# Side-chain swaps in a nanobody against a helical face of YlbF

A binder to this site had to accommodate two kinds of chemistry at once. The target, the cell fate regulator YlbF (YheA/YmcA/DUF963 family) from Cyclonatronum, presented a mostly helical surface on which aromatic and aliphatic side chains lay among amides and charged groups. Covering nonpolar surface is generally favorable, but polar groups that lose their water in the process need new partners.

The target sequence, possibly one domain of the protein, was: MITLEDKTTLLKAAKELGEALKASPEYEQFREAQKVFDADADVQQLVHQYNEVVQQLQRLQQMQQKDEALMTRYRDLNHLIETHPVIHALMNAQKAWKNTAAAANAALTEKLGYDFADMAKAEGGCC

The starting nanobody (VHH) was: QVQLVESGGGLVQAGGSLRLSCAASGSTSDIITMGWYRQAPGKQRDFLAVIRSGGSTNYADSVKGRFTISRDNAKNTAYLQMNSLKVEDTAVYYCAASHNIVFLGVYWGQGTQVTVSS

Modelled complex:
């Protein structure tokens, strides 16, 4: 039976877990990689140029037209993205953080007998 | 597969405000990043703003301080609050969404017209 004091204790424990996760090296590395990615004007321009070129190619395909120069630009942008160290650093940091978050969820799930993150959702998928 | 539907466009006087909405449906649980672009007649699509599921944002310089992106993850909806509108903001506004944090390989909405009159 859950009392008012038990619910306060529960929420305090949850906040302490949140602080521990926030203090993890994986979280810190992810936040820093995101900050670097967001602040890098060349990377941001690259991403938006890629999205614009893909949209233009899709429009030409609908009109059954071809543009060799645009296709060359697409391949060049794609190569730059696939080899970009700032993008790789962010993607790798995100993966490491997701693994840490998943380990915390697994520890909660072990104690509870139900997947904690899944039970905490009202509906739909997971991040 | 993700479908995006924009709403909230229309006619507004210069100096005015509009709030655009973009509702996502389909495989929405995997949407990490949502954003907005716009396209004036005869021009390429220009990036405006992006927001991630954790709430971090990035803006084009041309709209910083005037536009604010937000999202409601429970509703799978992104919003663009546009203040101090100028005639130059006249365009079709497109919502975009991506399964990745770097905002690549986006799904596009059909667009909503925003017209700013002097």
């Amino acid at each position: 039976m859950i009392t008012l004091e038990d619910k306060t204790t529960l929420l305090k424990a949850a906040k302490e877990l949140g602080e521990a996760l926030k203090a993890s090296p994986e979280y810190e590395q992810f936040r820093e990689a995101q900050k670097v990615f967001d602040a890098d004007a060349d990377v941001q321009q690259l991403v938006h140029q890629y999205n614009e070129v893909v949209q233009q190619l899709q429009r030409l395909q609908q009109m059954q037209q071809k543009d060799e120069a645009l296709m060359t630009r697409y391949r060049d942008l794609n190569h730059l993205i696939e080899t970009h160290p700032v993008i790789h650093a962010l993607m790798n940091a995100q993966k490491a953080w997701k693994n840490t978050a998943a380990a915390a969820n697994a520890a909660l799930t072990e104690k509870l007998g139900y997947d904690f993150a899944d039970m905490a959702k009202a509906e739909g998928g997971c991040c | 597969q993700v479908q995006l539907v924009e709403s909230g466009g229309g006619l507004v006087q210069a100096g005015g405000s509009l709030r655009l909405s973009c509702a996502a449906s389909g495989s929405t649980s995997d949407i990490i990043t949502m954003g907005w672009y716009r396209q004036a007649p005869g021009k390429q699509r220009d990036f405006l703003a992006v927001i991630r599921s954790g709430g971090s944002t990035n803006y084009a310089d041309s709209v910083k301080g005037r536009f604010t992106i937000s999202r409601d993850n429970a509703k799978n909806t992104a919003y663009l609050q546009m203040n101090s509108l100028k005639v130059e903001d006249t365009a079709v506004y497109y919502c975009a969404a991506s399964h990745n944090i770097v905002f690549l390989g986006v799904y596009w909405g059909q667009g909503t017209q925003v017209t700013v009159s002097s």

Residues were numbered sequentially along each chain, not by an antibody scheme. All structures and all shifts in binding were computed predictions, and none was checked by experiment. Each step made one swap in the best design so far and was judged against that design.

## Step 1: I101R

The swap I101R, in CDR3, scored far below the starting design. The binder's Ile101 had rested against target Phe30, Gln34, Leu90 and Gln94, whereas the arginine variant could not be placed reliably on the target. A positive charge was probably a poor match for a patch built partly from phenylalanine and leucine.

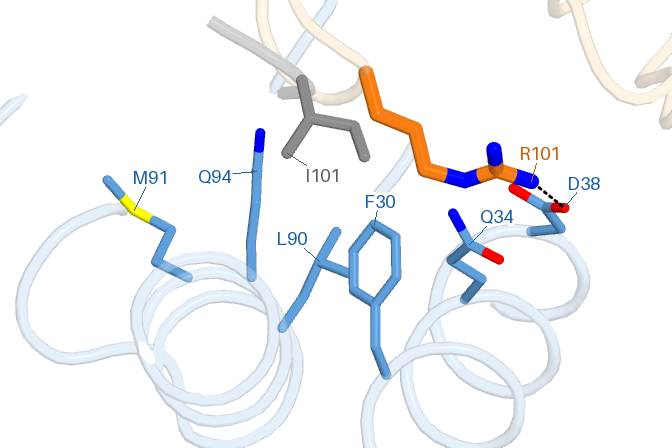
The I101R site, with the old side chain in gray, the new one in orange, and target residues including Phe30, Gln34, Leu90 and Gln94 in blue. Here and below, any dashes link polar atoms that lie close in one sampled model; some don't hold up in repeat predictions, and the text doesn't count them.

## Step 2: F103H

F103H, also in CDR3, was predicted to diminish binding and was dropped. The backbone of the binder's Phe103 had formed a hydrogen bond with target Asn51. Histidine instead lay against target Tyr50 and Val54, and the pose shifted. Some contacts appeared, including a hydrogen bond from binder Ser56 to target Asp38, but binder Ile101, Val102 and Leu104 parted from target Phe30, Phe37 and Val47, respectively. The more polar ring may have reseated the loop at the expense of its nonpolar fit.

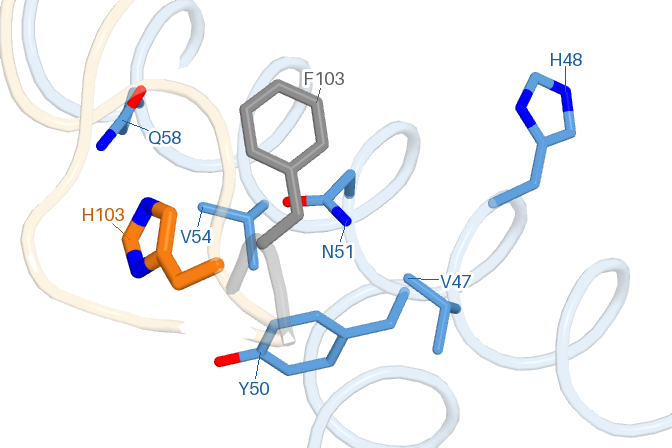
F103H shown with target Val47, His48, Tyr50, Asn51 and Val54.

## Step 3: R52I

With R52I in CDR2, the nanobody was expected to be a much weaker binder, so the starting design stood. Its Arg52 had lain along target Gln34 and formed a salt bridge with Asp38. Isoleucine, shorter and uncharged, made no lasting contact with the target, which suggested that arginine's reach and charge mattered in this pose.

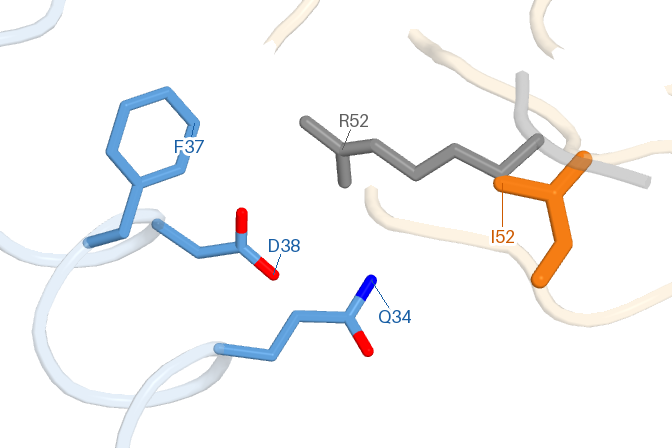
R52I beside target Gln34, Phe37 and Asp38.

## Step 4: V106L

The CDR3 swap V106L scored above the starting design and became the best design so far. Both valine and leucine sat against target Asn51, so no new partner accounted for the gain. Leucine is longer by one carbon and may have covered that residue more closely.

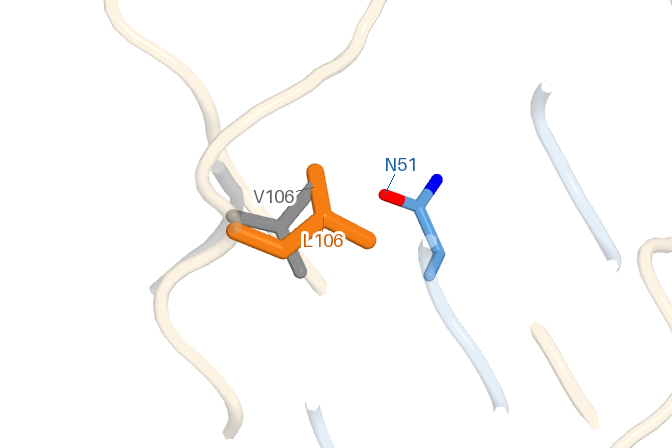
V106L next to target Asn51.

## Step 5: T57V

T57V, in CDR2, left predicted binding essentially unchanged and was not carried forward. The binder's Thr57 only grazed target Asp38, as did valine. The two side chains have nearly the same shape, and the threonine hydroxyl apparently contributed little at this edge of the interface.

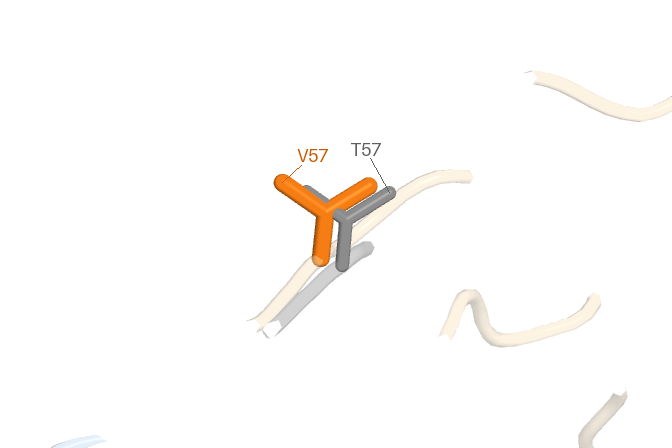
The T57V site, with no target residue near enough to be drawn.

## Step 6: S56L

S56L, at the adjacent CDR2 position, was predicted to diminish binding sharply, and serine was retained. The binder's Ser56 had been hydrogen-bonded to target Gln34, while the leucine variant gave no dependable model of the complex. A bulky hydrocarbon side chain may have crowded this polar spot while offering its groups no partner.

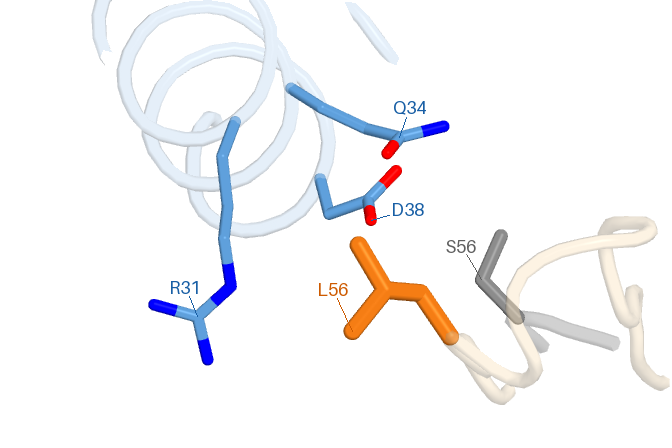
S56L with target Arg31, Gln34 and Asp38.

## Step 7: I32E

Introducing I32E into CDR1 was predicted to boost binding, making V106L+I32E the best design so far. The binder's Ile32 had no persistent contact with the target, whereas glutamate came just within reach of target Gln94 and Lys98. An acid near a lysine, replacing a nonpolar group unused by the interface, plausibly improved the electrostatic match, although Glu32 formed no salt bridge. The gain came despite loss of the hydrogen bond between binder Ser56 and target Gln34.

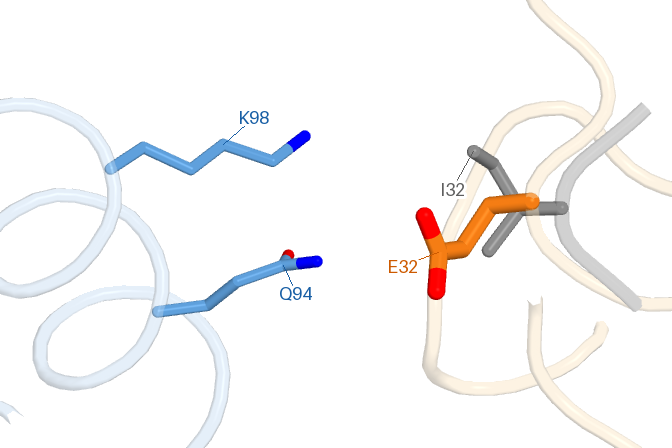
I32E near target Gln94 and Lys98.

## Step 8: I101Y

The design carrying I101Y in CDR3 was expected to be a stronger binder, and V106L+I32E+I101Y became the best design so far. Tyrosine kept isoleucine's contacts with target Phe30 and Leu90 and extended across Gln34, Phe37 and Asp38. It also formed a hydrogen bond with Asp38 and, through its backbone, another with target Gln94. A large ring tipped with a hydroxyl seemed to suit this mixed patch, covering the nonpolar part and pairing with the acid without introducing a charge as arginine had.

The pose shifted as well. Binder Asp30 gained a salt bridge with target Lys98, and binder Tyr37 replaced binder Gln44 against target Glu52 while losing its hydrogen bond to target His48. Two apparent costs were tolerated: binder Asp46 approached the similarly charged target Glu52, and binder Arg52 lost its salt bridge with target Asp38.

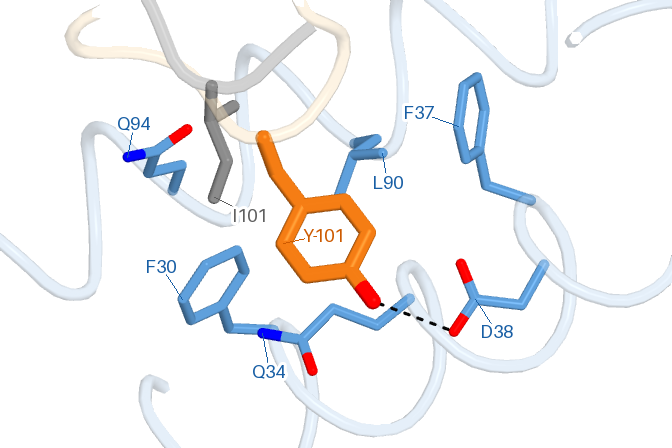
I101Y among target Phe30, Gln34, Phe37, Asp38, Leu90 and Gln94.

## Step 9: N100Q

N100Q, in CDR3, scored far below the best design so far and was set aside. The binder's Asn100 had leaned on target Met91, but no trustworthy pose emerged with glutamine. Because the swap preserved the amide and added only a methylene group, the position probably depended on side-chain length, either for fit or for the shape of the loop.

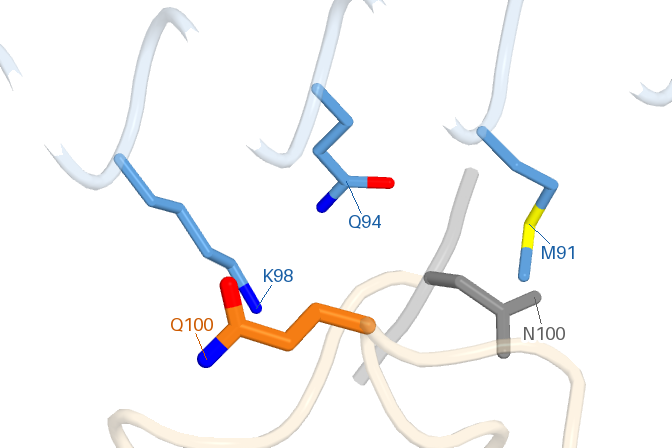
The N100Q variant laid onto the earlier design's pose, with target Met91, Gln94 and Lys98.

## Step 10: V102L

The CDR3 swap V102L was predicted to diminish binding greatly, so valine stayed. The binder's Val102 occupied a hydrophobic pocket formed by target Phe37, Val47, Ile87, Leu90 and Met91. Leucine met the same residues except Val47. Elsewhere, binder Asp30, Val50 and His99 lost their respective contacts with target Lys98, His48 and Gln94. The longer, differently branched side chain may have sat poorly in the pocket and loosened the surrounding interface.

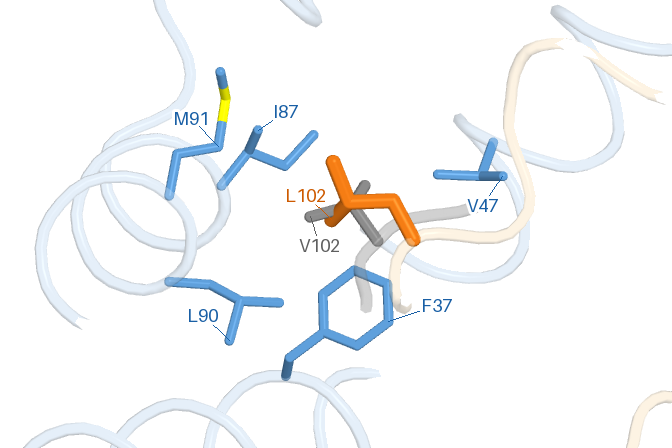
V102L with target Phe37, Val47, Ile87, Leu90 and Met91.

## Step 11: F103L

With F103L in CDR3, the design was expected to be a weaker binder and was not kept. The backbone hydrogen bond to target Asn51 survived, so the residue's own contacts did not explain the result. The losses lay elsewhere: binder Tyr37 left target Glu52, binder Val50 left target His48, and binder Ser56 no longer bonded to target Asp38. Together with F103H, this hinted that phenylalanine helped to position the nanobody indirectly.

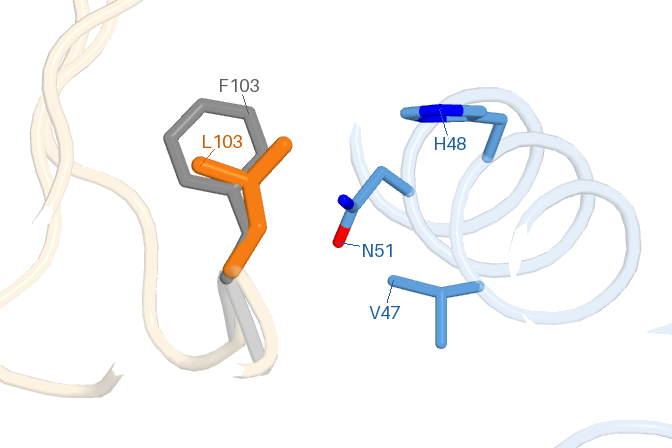
F103L alongside target Val47, His48 and Asn51.

## Step 12: L104D

L104D, further along CDR3, scored far below the best design so far, and leucine remained. The binder's Leu104 had lain against target Tyr50, whereas aspartate formed a hydrogen bond with target Asn51. Binder Phe103 picked up contacts with target Tyr50, Ile81 and Met91, but binder Tyr37 lost its hold on target Asn51 and Glu52, and the salt bridge from binder Asp30 to target Lys98 disappeared. The new hydrogen bond probably could not repay the cost of placing a charge where a hydrocarbon had met an aromatic ring.

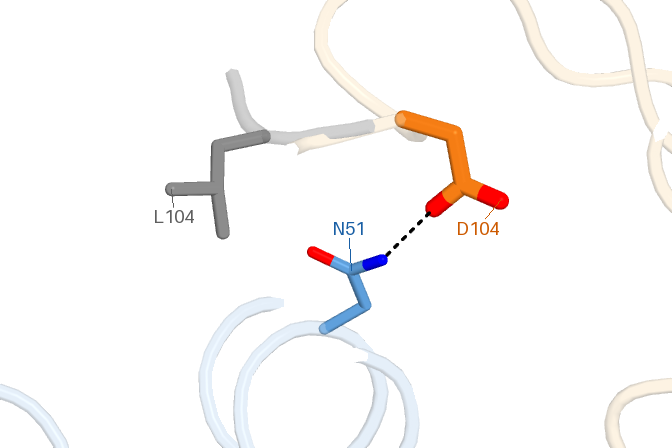
L104D and target Asn51, with the old binder laid onto the new pose.

## Step 13: D30G

The CDR1 swap D30G scored about level with the best design so far and was not adopted. Glycine gave up the salt bridge to target Lys98 and made no stable contact in its place. That ion pair apparently added little, as is common when charges can interact with water instead.

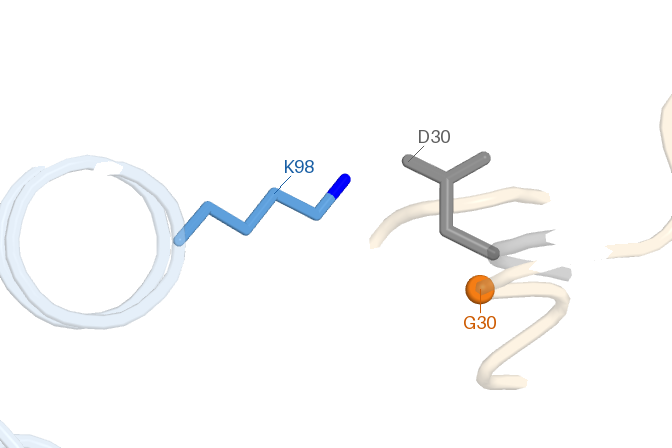
D30G near target Lys98.

## Step 14: S29G

S29G, also in CDR1, made no appreciable difference to predicted binding, and serine stayed. The binder's Ser29 had only brushed Lys121, in a loop of the target, and glycine did not maintain even that. There was probably little interaction to lose.

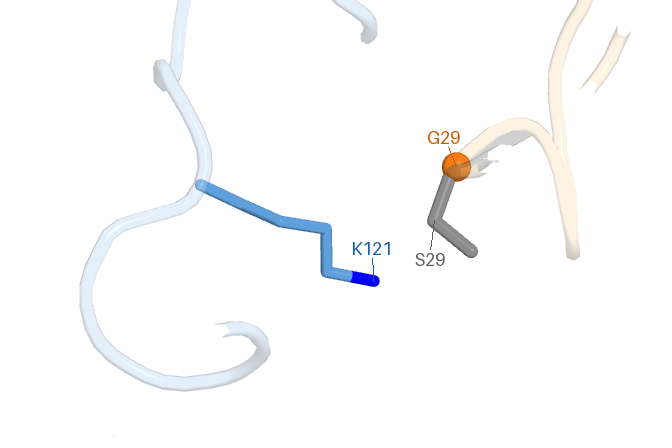
S29G beside target Lys121.

## Step 15: S29N

With S29N at the same position, the nanobody was expected to bind about as well as before, and the swap was not retained. Asparagine made fuller contact with target Lys121, while binder Asn58 stopped resting against target Gln44. Similar results for glycine, serine and asparagine suggested a tolerant, peripheral position.

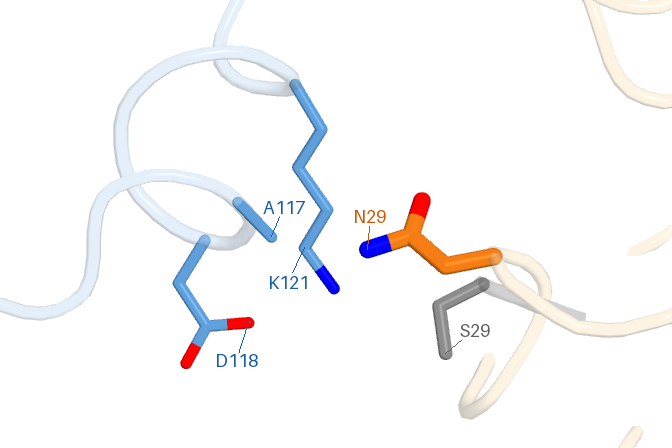
S29N with target Ala117, Asp118 and Lys121.

## Step 16: Y101G

Y101G, in CDR3, was predicted to diminish binding severely and was discarded. It removed the ring that had spanned target Phe30, Gln34, Phe37 and Leu90, along with the hydrogen bond to Asp38, and the variant had no reliable placement. Lost surface coverage was the likely cause, perhaps compounded by the flexibility that glycine gives a loop.

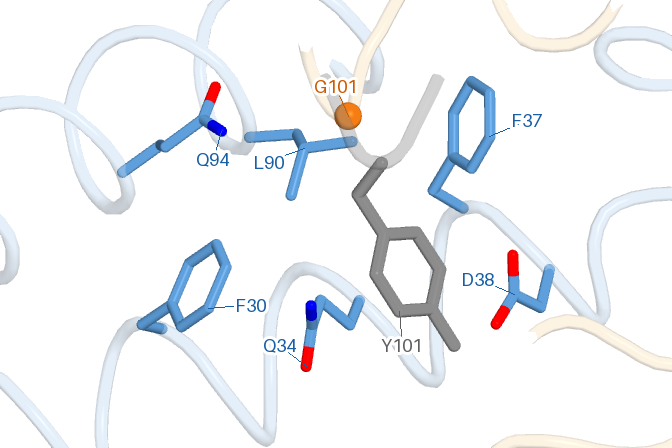
Y101G amid target Phe30, Gln34, Phe37, Asp38, Leu90 and Gln94.

## Step 17: V102F

The CDR3 swap V102F scored far below the best design so far and was not carried forward. Valine had nestled among target Phe37, Val47, Ile87, Leu90 and Met91, but the phenylalanine complex could not be modelled with confidence. As with leucine, a hydrophobic side chain was not sufficient, most likely because the pocket had little room to spare.

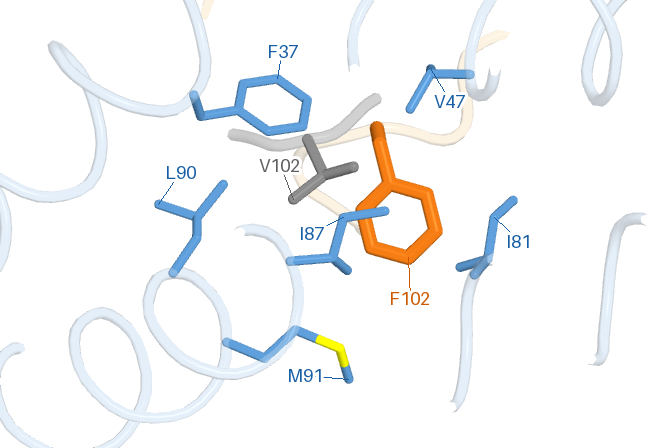
V102F with target Phe37, Val47, Ile81, Ile87, Leu90 and Met91.

## The design with I32E+I101Y+V106L

The best design overall carried I32E+I101Y+V106L. It scored far above the starting nanobody, and its interface was predicted with confidence.

Its sequence was: QVQLVESGGGLVQAGGSLRLSCAASGSTSDIETMGWYRQAPGKQRDFLAVIRSGGSTNYADSVKGRFTISRDNAKNTAYLQMNSLKVEDTAVYYCAASHNYVFLGLYWGQGTQVTVSS

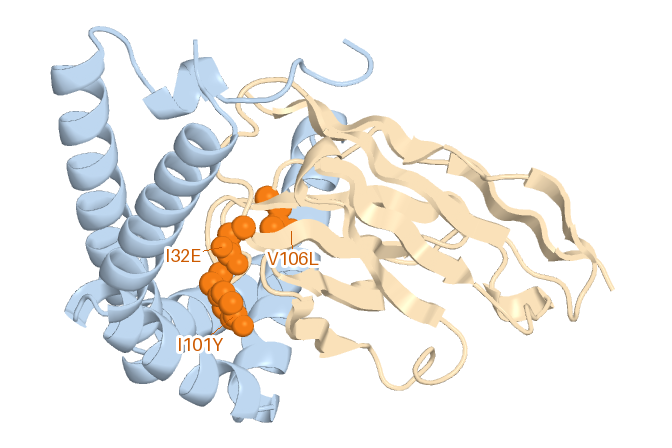
The whole final complex, with the target in pale blue, the binder in pale orange, and the side chains changed by I32E+I101Y+V106L as orange spheres.

## What the predictions favored at this site

The binder's CDR3 carried the core of the modelled interface. The predictions favored tyrosine at position 101, where it could cover target Phe30, Phe37 and Leu90 while bonding to Asp38, and the compact valine at 102 for the neighboring hydrophobic pocket. Around these, they favored the short amide of Asn100, the ring of Phe103, and leucines at 104 and 106, against target Tyr50 and Asn51 respectively. The binder's framework residues Tyr37, Arg45, Phe47 and Trp108 extended the interface along the target helix from His48 to Gln55, but were not varied.

Outside CDR3, the predictions favored polar side chains at several binder positions: glutamate over isoleucine at 32, near target Lys98, and serine over leucine at 56. Arginine was preferred at 52, although it was tested only before its salt bridge was lost. Positions 29, 30 and 57 were indifferent to the swaps tried.

The changes to avoid, according to the predictions, were a charge at binder position 101 or 104, removal of the side chain at 101, and added length or bulk at 56, 100 or 102. At the center of this site, even one extra carbon was enough to produce a large predicted loss of binding.